Tuning a Minibinder Against a RepB Replication Initiator

A tryptophan stands at one end of a long, mostly nonpolar binding site on the target, a RepB family plasmid replication initiator protein from Moraxella catarrhalis. The binder is a 64-residue miniprotein with three helices. Every structure here is predicted, and every binding outcome is inferred from those predictions without any measurement.

Target sequence, possibly a single domain: MYELIHKWKDIEKTPEMTVFEWKAYFGLANGYPQAAEFKHRVLDPAIKQINAQEGFKLTLESRKEGRNTSHFMLKIKVLKKPNKRMMRQALINALS

Starting binder: MNKKERREKLDNVGAKILLIQLLLARGDEKIMEKILEVYAEAKEKEMSPEEIIRALLKVIDKTN

Computed backbone of the complex, before any changes:
Amino acid sequence: MYELIHKWKDIEKTPEMTVFEWKAYFGLANGYPQAAEFKHRVLDPAIKQINAQEGFKLTLESRKEGRNTSHFMLKIKVLKKPNKRMMRQALINALS
Amino acid sequence: MNKKERREKLDNVGAKILLIQLLLARGDEKIMEKILEVYAEAKEKEMSPEEIIRALLKVIDKTN
């Protein structure tokens, strides 16, 4: 978590990372054996909730190797400069 | 109170916290430094997601 925040502070997208690397970042290395389950149960709901708030648009892109998803990349589009109120509301909403 | 559903909810909260941090870090270098301090403390003390959110709220409230 700390390392990824440091890498991402200056870019509008994450590096393209393997599904395993994404799970390791969230501390879930041994959970969600299928990439689709990880995406559907963890990533999609979190992204949807953040996108429902004003200021940013997060888009998850994936790459397959064969029939299976192998990598994810997150695009981050800043729509409005975040202010104190927006940031507080986002954190409060993360508990719901 | 399904154990699987509870775990998935906690995992989702962790993902939201991470994504919110990415948004915060892009806004202000001073906020970024304070967020990193919260995560160092959170790792050392094994803080819950709720404790982490409360610490981040304090950072935001103290930053002007």

The binder's first helix supplies most of the starting interface, running from target R41 and Y32, past F26 and I50, to the tryptophan, W8. Its second helix meets the target's N-terminal residues, and its third lies against the target's C-terminal helix, around R88 and L91. Each round makes one or more swaps in the parent, meaning the best design so far, and is judged against it. Swapped residues always belong to the binder.

1. L19->I changes a first-helix leucine that rests against target I50. The variant ranks far higher and becomes the parent. The isoleucine keeps that contact and also reaches target L74, while binder K16 gains a hydrogen bond to the backbone of target A94. Leucine and isoleucine are equal in size, so the gain probably comes from shape, with branching nearer the backbone suiting this nonpolar patch.

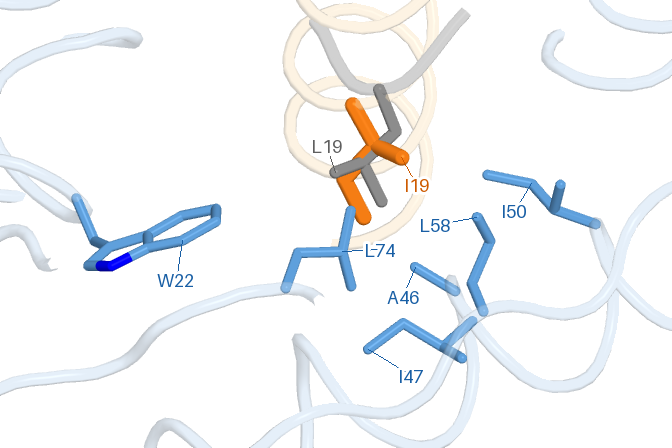
L19->I among target W22, I47, I50 and L74, with the old side chain gray, the new one orange and target residues blue. Here and below, any dashes link polar atoms that lie close in one sampled model; the text goes by what most predictions agree on, which may be fewer bonds.

2. G14->F puts an aromatic ring on the first helix, where glycine only grazes target F26. Predicted binding is much weaker, and the swap is dropped. The phenylalanine makes hardly any contact with target F26 either, and binder E8 loses its packing against target Y32. The ring may crowd its surroundings, although the contacts do not establish this.

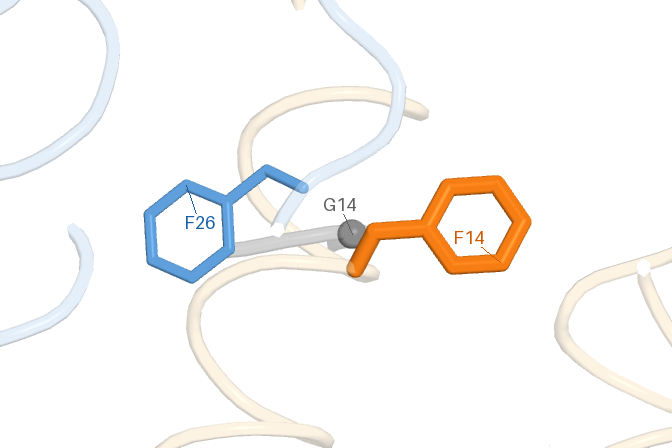
G14->F beside target F26.

3. N12->Q, K43->Q and I53->V alter one position in each helix. Binder N12 hydrogen-bonds to the backbone of target V42 and touches target A46, binder K43 has no lasting contact, and binder I53 lies against target L91 and L95. The predicted effect is positive, and all three swaps are carried forward. The new Q12 hydrogen-bonds to target Q49 and the backbone of target R41, and packs against target V42 and P45. Binder Q43 just brushes target Y25, and binder V53 keeps both leucine contacts. Glutamine's longer reach at position 12 is a plausible cause, but no variant separates the three.

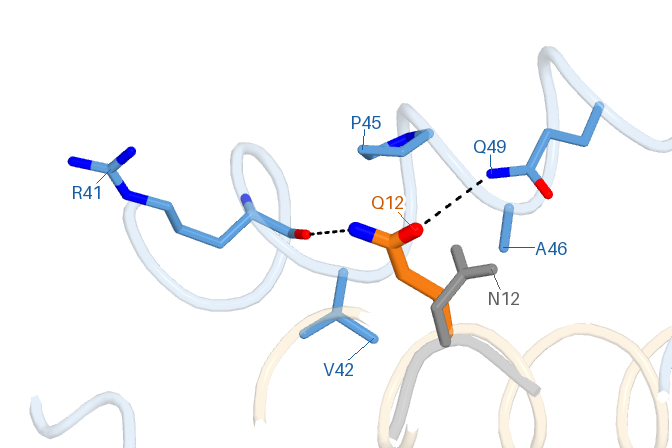
N12->Q with target R41, V42, P45, A46 and Q49.

4. D11->K reverses the charge of a first-helix aspartate that hydrogen-bonds to target Y32 and nestles against target L28 and V42. By the model, this variant is far less likely to bind, so the parent stays. No reliable placement on the target emerges, leaving no new contacts to examine. A long, positive lysine probably cannot replace a short hydrogen-bond acceptor beside the tyrosine.

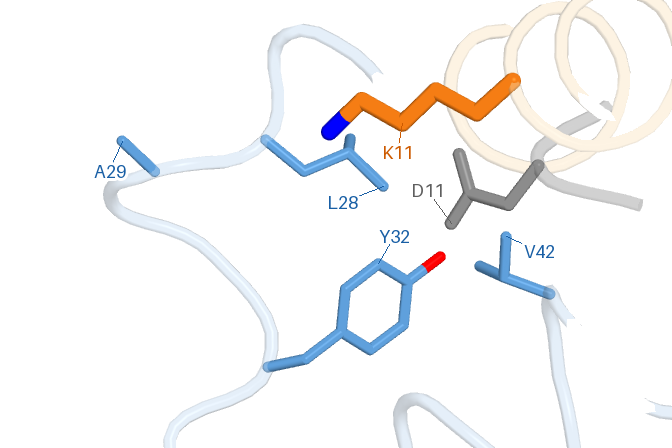
D11->K with target L28, A29, Y32 and V42.

5. L36->M gives the second helix a more flexible side chain where leucine touches target Y2. The ranking is essentially unchanged, and leucine is retained. Methionine touches the same tyrosine, suggesting that either nonpolar shape serves here.

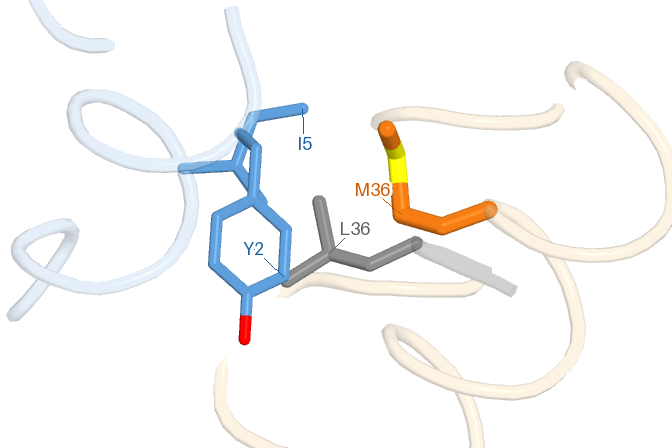
L36->M near target Y2 and I5.

6. L24->Y enlarges a residue near the end of the first helix that leans on target M87. The variant is predicted to bind about as tightly as the parent and is not adopted. Tyrosine still meets target M87, while binder Q21 trades a hydrogen bond to target Y25 for contact with target L91. There appears to be room for a ring, with gains and losses elsewhere perhaps cancelling.

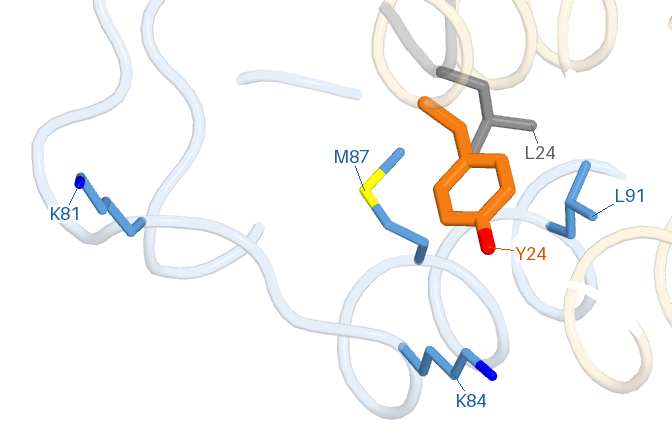
L24->Y with target K81, K84, M87 and L91.

7. I19->L, L24->R and D61->G are made together. In the parent, I19 sits among target W22, I47, I50 and L74, binder L24 touches target M87, and binder D61 forms a salt bridge with target R88. The combination ranks far lower and is discarded. The model cannot settle on a bound arrangement. Undoing round 1 probably contributes, but the variant also puts a charge beside a methionine and replaces a salt-bridging residue with helix-weakening glycine, so the blame cannot be apportioned.

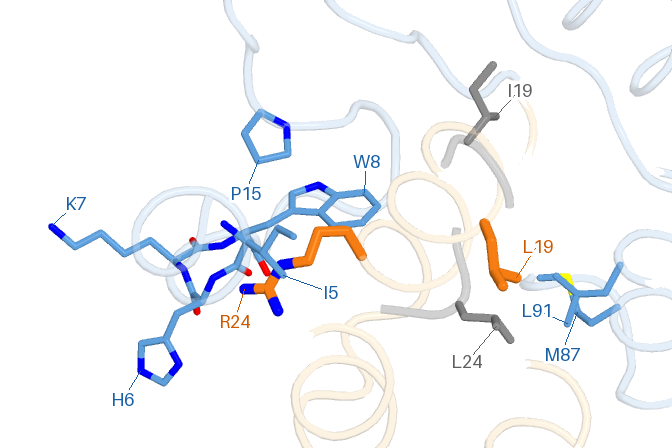
I19->L and L24->R, with the variant laid onto the earlier design's pose and target I5, W8, M87 and L91 among the residues drawn.

8. I20->V trims one carbon from a first-helix residue in contact with target A90 and L91. The predicted effect is neutral, and the parent stands. Valine holds both contacts and also meets target I50, so the extra carbon seems dispensable.

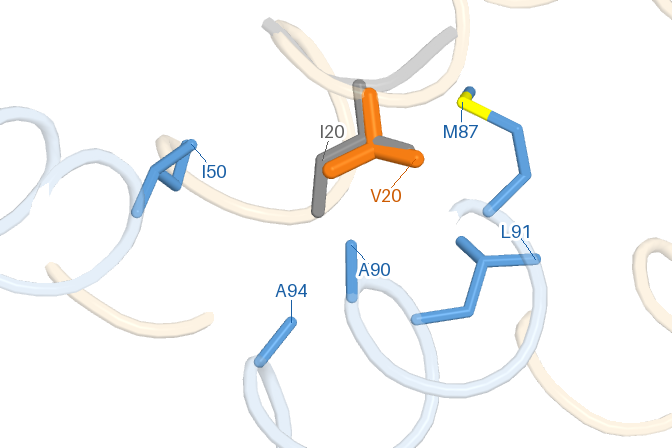
I20->V among target I50, A90, L91 and A94.

9. I20->W, A25->V and Y39->L come as a set. Binder I20 lies against target A90 and L91, binder A25 skims target W8, and binder Y39, on the second helix, rests on target Y25. The set is predicted to destabilize the complex greatly, and none of it is kept. The tryptophan adds contacts with target I50 and F56, and both other new residues touch target I5. However, binder Q12 loses its hydrogen bond to target Q49, and binder I19 parts from target I47. The bulky ring may lever the first helix out of position, though the other swaps could also be responsible.

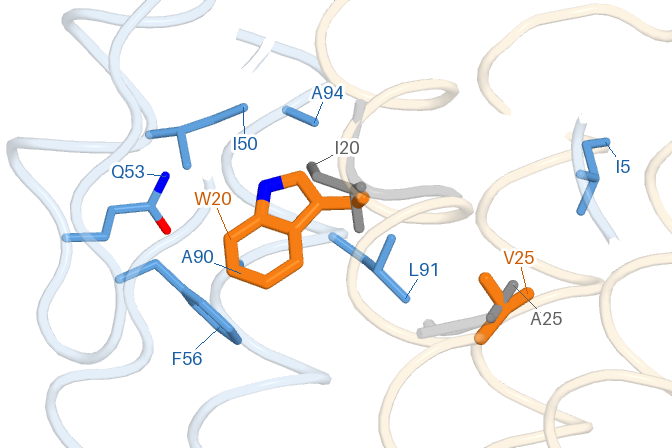
I20->W and A25->V with target I5, I50, F56, A90 and L91.

10. K16->V, Q21->F and L23->I all fall on the first helix. Binder K16 stretches across target A46, Q49, I50 and A94, hydrogen-bonding to target Q49 and the backbone of target S96. Binder Q21 hydrogen-bonds to target Y25, and binder L23 contacts target F56, L58 and I76. This variant is predicted to bind far more weakly, leaving the parent in place. Valine preserves the packing at position 16 but neither hydrogen bond, phenylalanine touches target M1 instead of Y25, and isoleucine adds target M87. Binder Q12 also lets go of target Q49. Lost hydrogen bonds may explain the drop, which cannot be assigned to one swap.

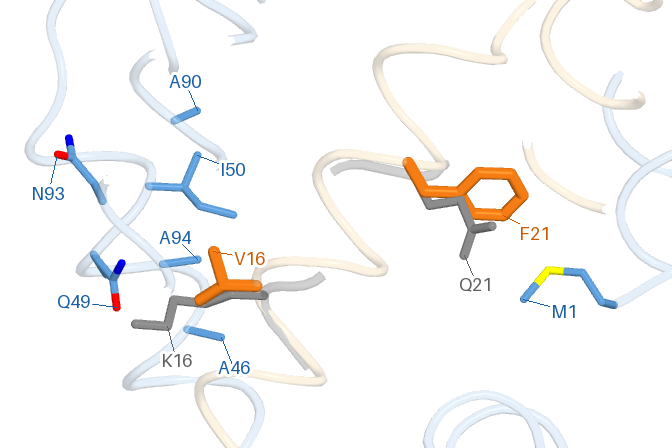
K16->V and Q21->F with target M1, A46, Q49, I50 and A94.

11. L23->I is now made alone, at the leucine that contacts target F56, L58 and I76. It is predicted to stabilize the complex, and the variant becomes the parent. Isoleucine keeps all three partners and adds target M87, while binder A15 and I19 both gain contact with target F26. Its shape probably fits this hydrophobic cluster better. The loss in round 10 therefore points to K16->V, Q21->F or the way the swaps combine.

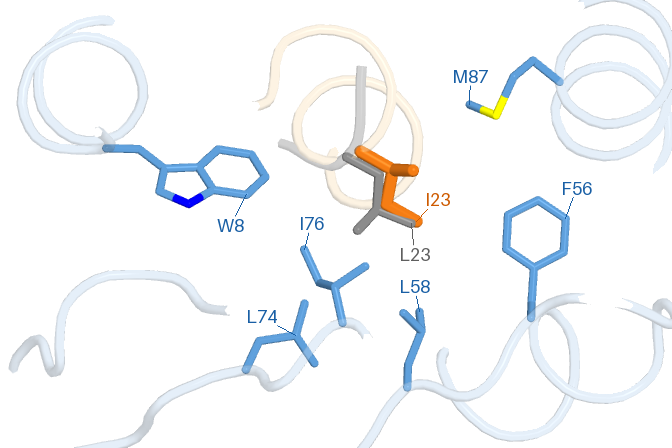
L23->I among target W8, F56, L58, I76 and M87.

12. V13->I adds a carbon to a first-helix valine that touches target L95. The two designs rank about level, so valine remains. Isoleucine meets the same leucine and nothing more, so its extra carbon apparently finds no useful surface.

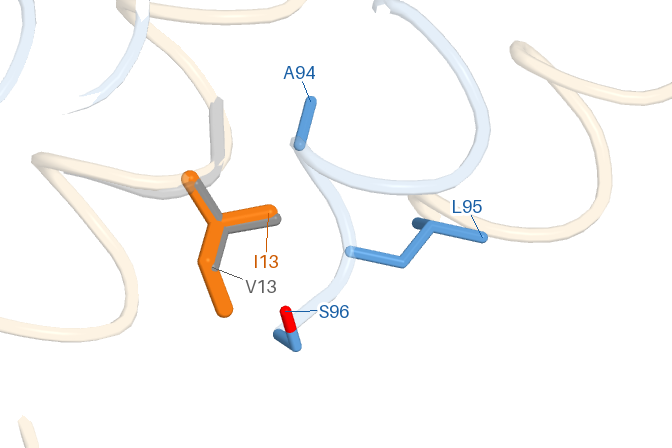
V13->I beside target A94, L95 and S96.

13. E44->K reverses a charge on the second helix, at a position with no consistent target contact. Predicted binding hardly changes, and the swap is left behind. Lysine finds no partner either. The contrast with round 4 suggests that the cost of a charge reversal depends on what the residue faces.

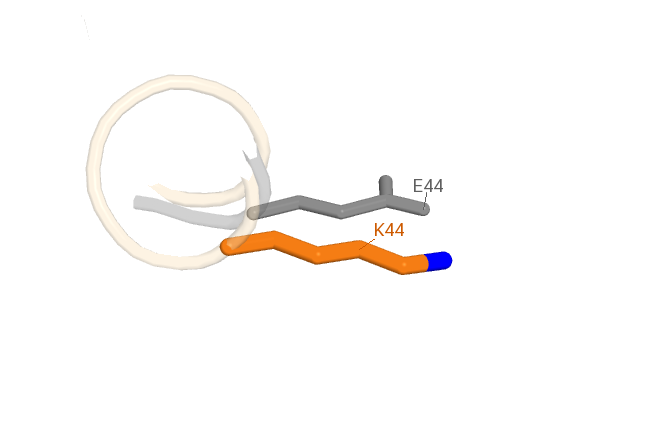
E44->K, with no target residue close enough to be drawn.

14. K16->T shortens the lysine that spans target A46, Q49, I50 and A94 and hydrogen-bonds to target Q49 and the backbones of target A94 and S96. The variant is predicted to bind more tightly and takes over as parent. Threonine retains only the contact with target A46 and the hydrogen bond to target Q49. Nearby, binder I17 reaches target A94, binder I20 exchanges target L91 for F56, and binder Q21 hydrogen-bonds to the backbone of target M87. A compact residue may let the helix settle differently while still offering a polar group, which the valine of round 10 lacks.

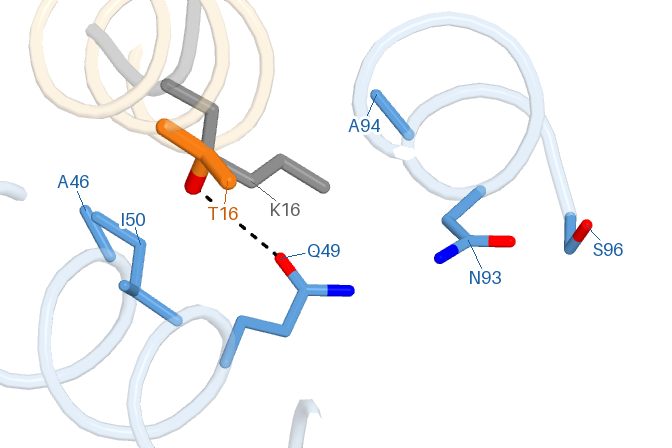
K16->T with target A46, Q49, I50, A94 and S96.

15. E8->R replaces a glutamate early in the first helix that lies against target Y32 and R41. The predicted effect is strongly negative, and glutamate stays. The arginine loses contact with target Y32 and brings its positive charge close to target R41. Repulsion between the two arginines is the likely cause.

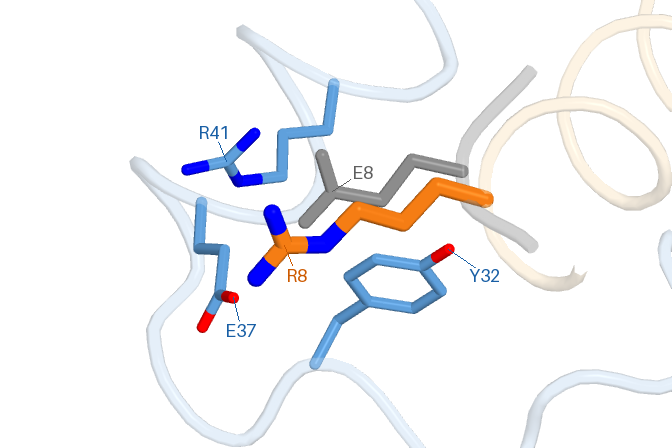
E8->R near target Y32, E37 and R41.

16. L57->I moves the branch point of a third-helix leucine that packs against target R88 and L91. The variant ranks far below the parent and is set aside. Isoleucine still touches target R88 but meets target I92 instead of L91, and the three neighboring contacts gained in round 14 disappear. The exchange favored at positions 19 and 23 seems here to disturb the fit against the target's C-terminal helix.

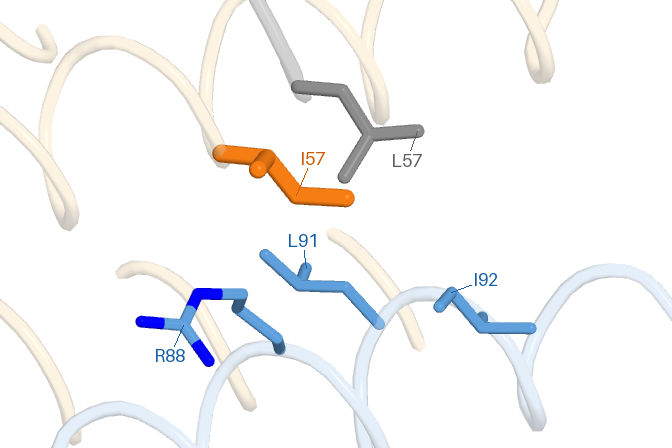
L57->I with target R88, L91 and I92.

17. G14->F, I19->M and T63->S are combined. Binder G14 has no regular target contact, binder I19 rests on target F26 and I50, and binder T63, in the tail, makes a backbone hydrogen bond to target K84. The model finds this variant much less likely to bind, and the parent is kept. The binder shifts on the target, with methionine additionally touching target A46, I47, L58 and L74, while neither the phenylalanine nor the serine holds a contact. G14->F is costly alone in round 2 and may be so again, which leaves the worth of methionine's wider reach unknown.

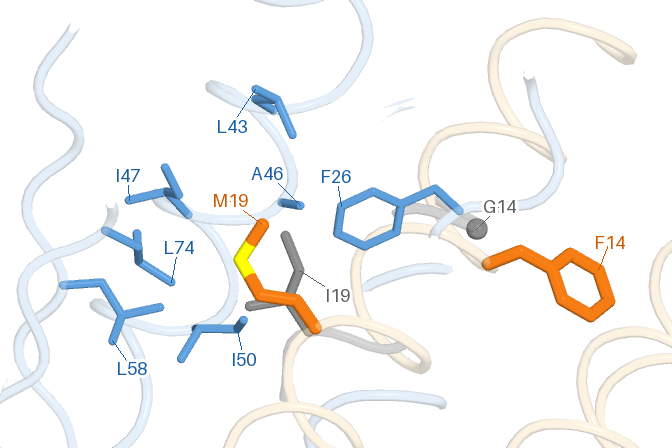
I19->M and G14->F with target F26, A46, I47, I50, L58 and L74.

The best design overall is the parent established in round 14. It carries N12->Q, K16->T, L19->I, L23->I, K43->Q and I53->V, ranks far higher than the starting binder, and has a confidently predicted interface.

Final binder: MNKKERREKLDQVGATILIIQLILARGDEKIMEKILEVYAEAQEKEMSPEEIVRALLKVIDKTN

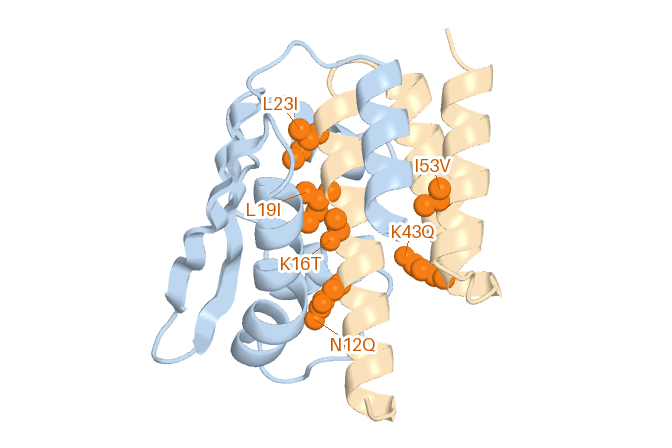
The whole final complex, with the target pale blue, the binder pale orange and side chains that differ from the start shown as orange spheres.

Against this target, the predictions favor a first helix with a closely fitted nonpolar face. Isoleucine is preferred to leucine at binder position 19, against target F26 and I50, and at position 23, against target W8, L58 and I76. On the third helix the preference reverses, with leucine favored at position 57 against target R88 and L91, near the salt bridge from binder D61. Other binder positions are more forgiving: 13 and 20 accept valine or isoleucine, 24 accepts leucine or tyrosine, and 36 accepts leucine or methionine.

At the polar end of the site, the predictions favor acidic residues at binder positions 8 and 11, near target Y32 and R41, and a compact threonine at 16 to hydrogen-bond with target Q49. Glutamine at 12 fits this region too, though it is never tested alone. The swaps to avoid are a positive charge at 8 or 11, phenylalanine at 14 and isoleucine at 57. Tryptophan at 20 and nonpolar replacements at 16 and 21 are also suspect, but only on the evidence of combined swaps.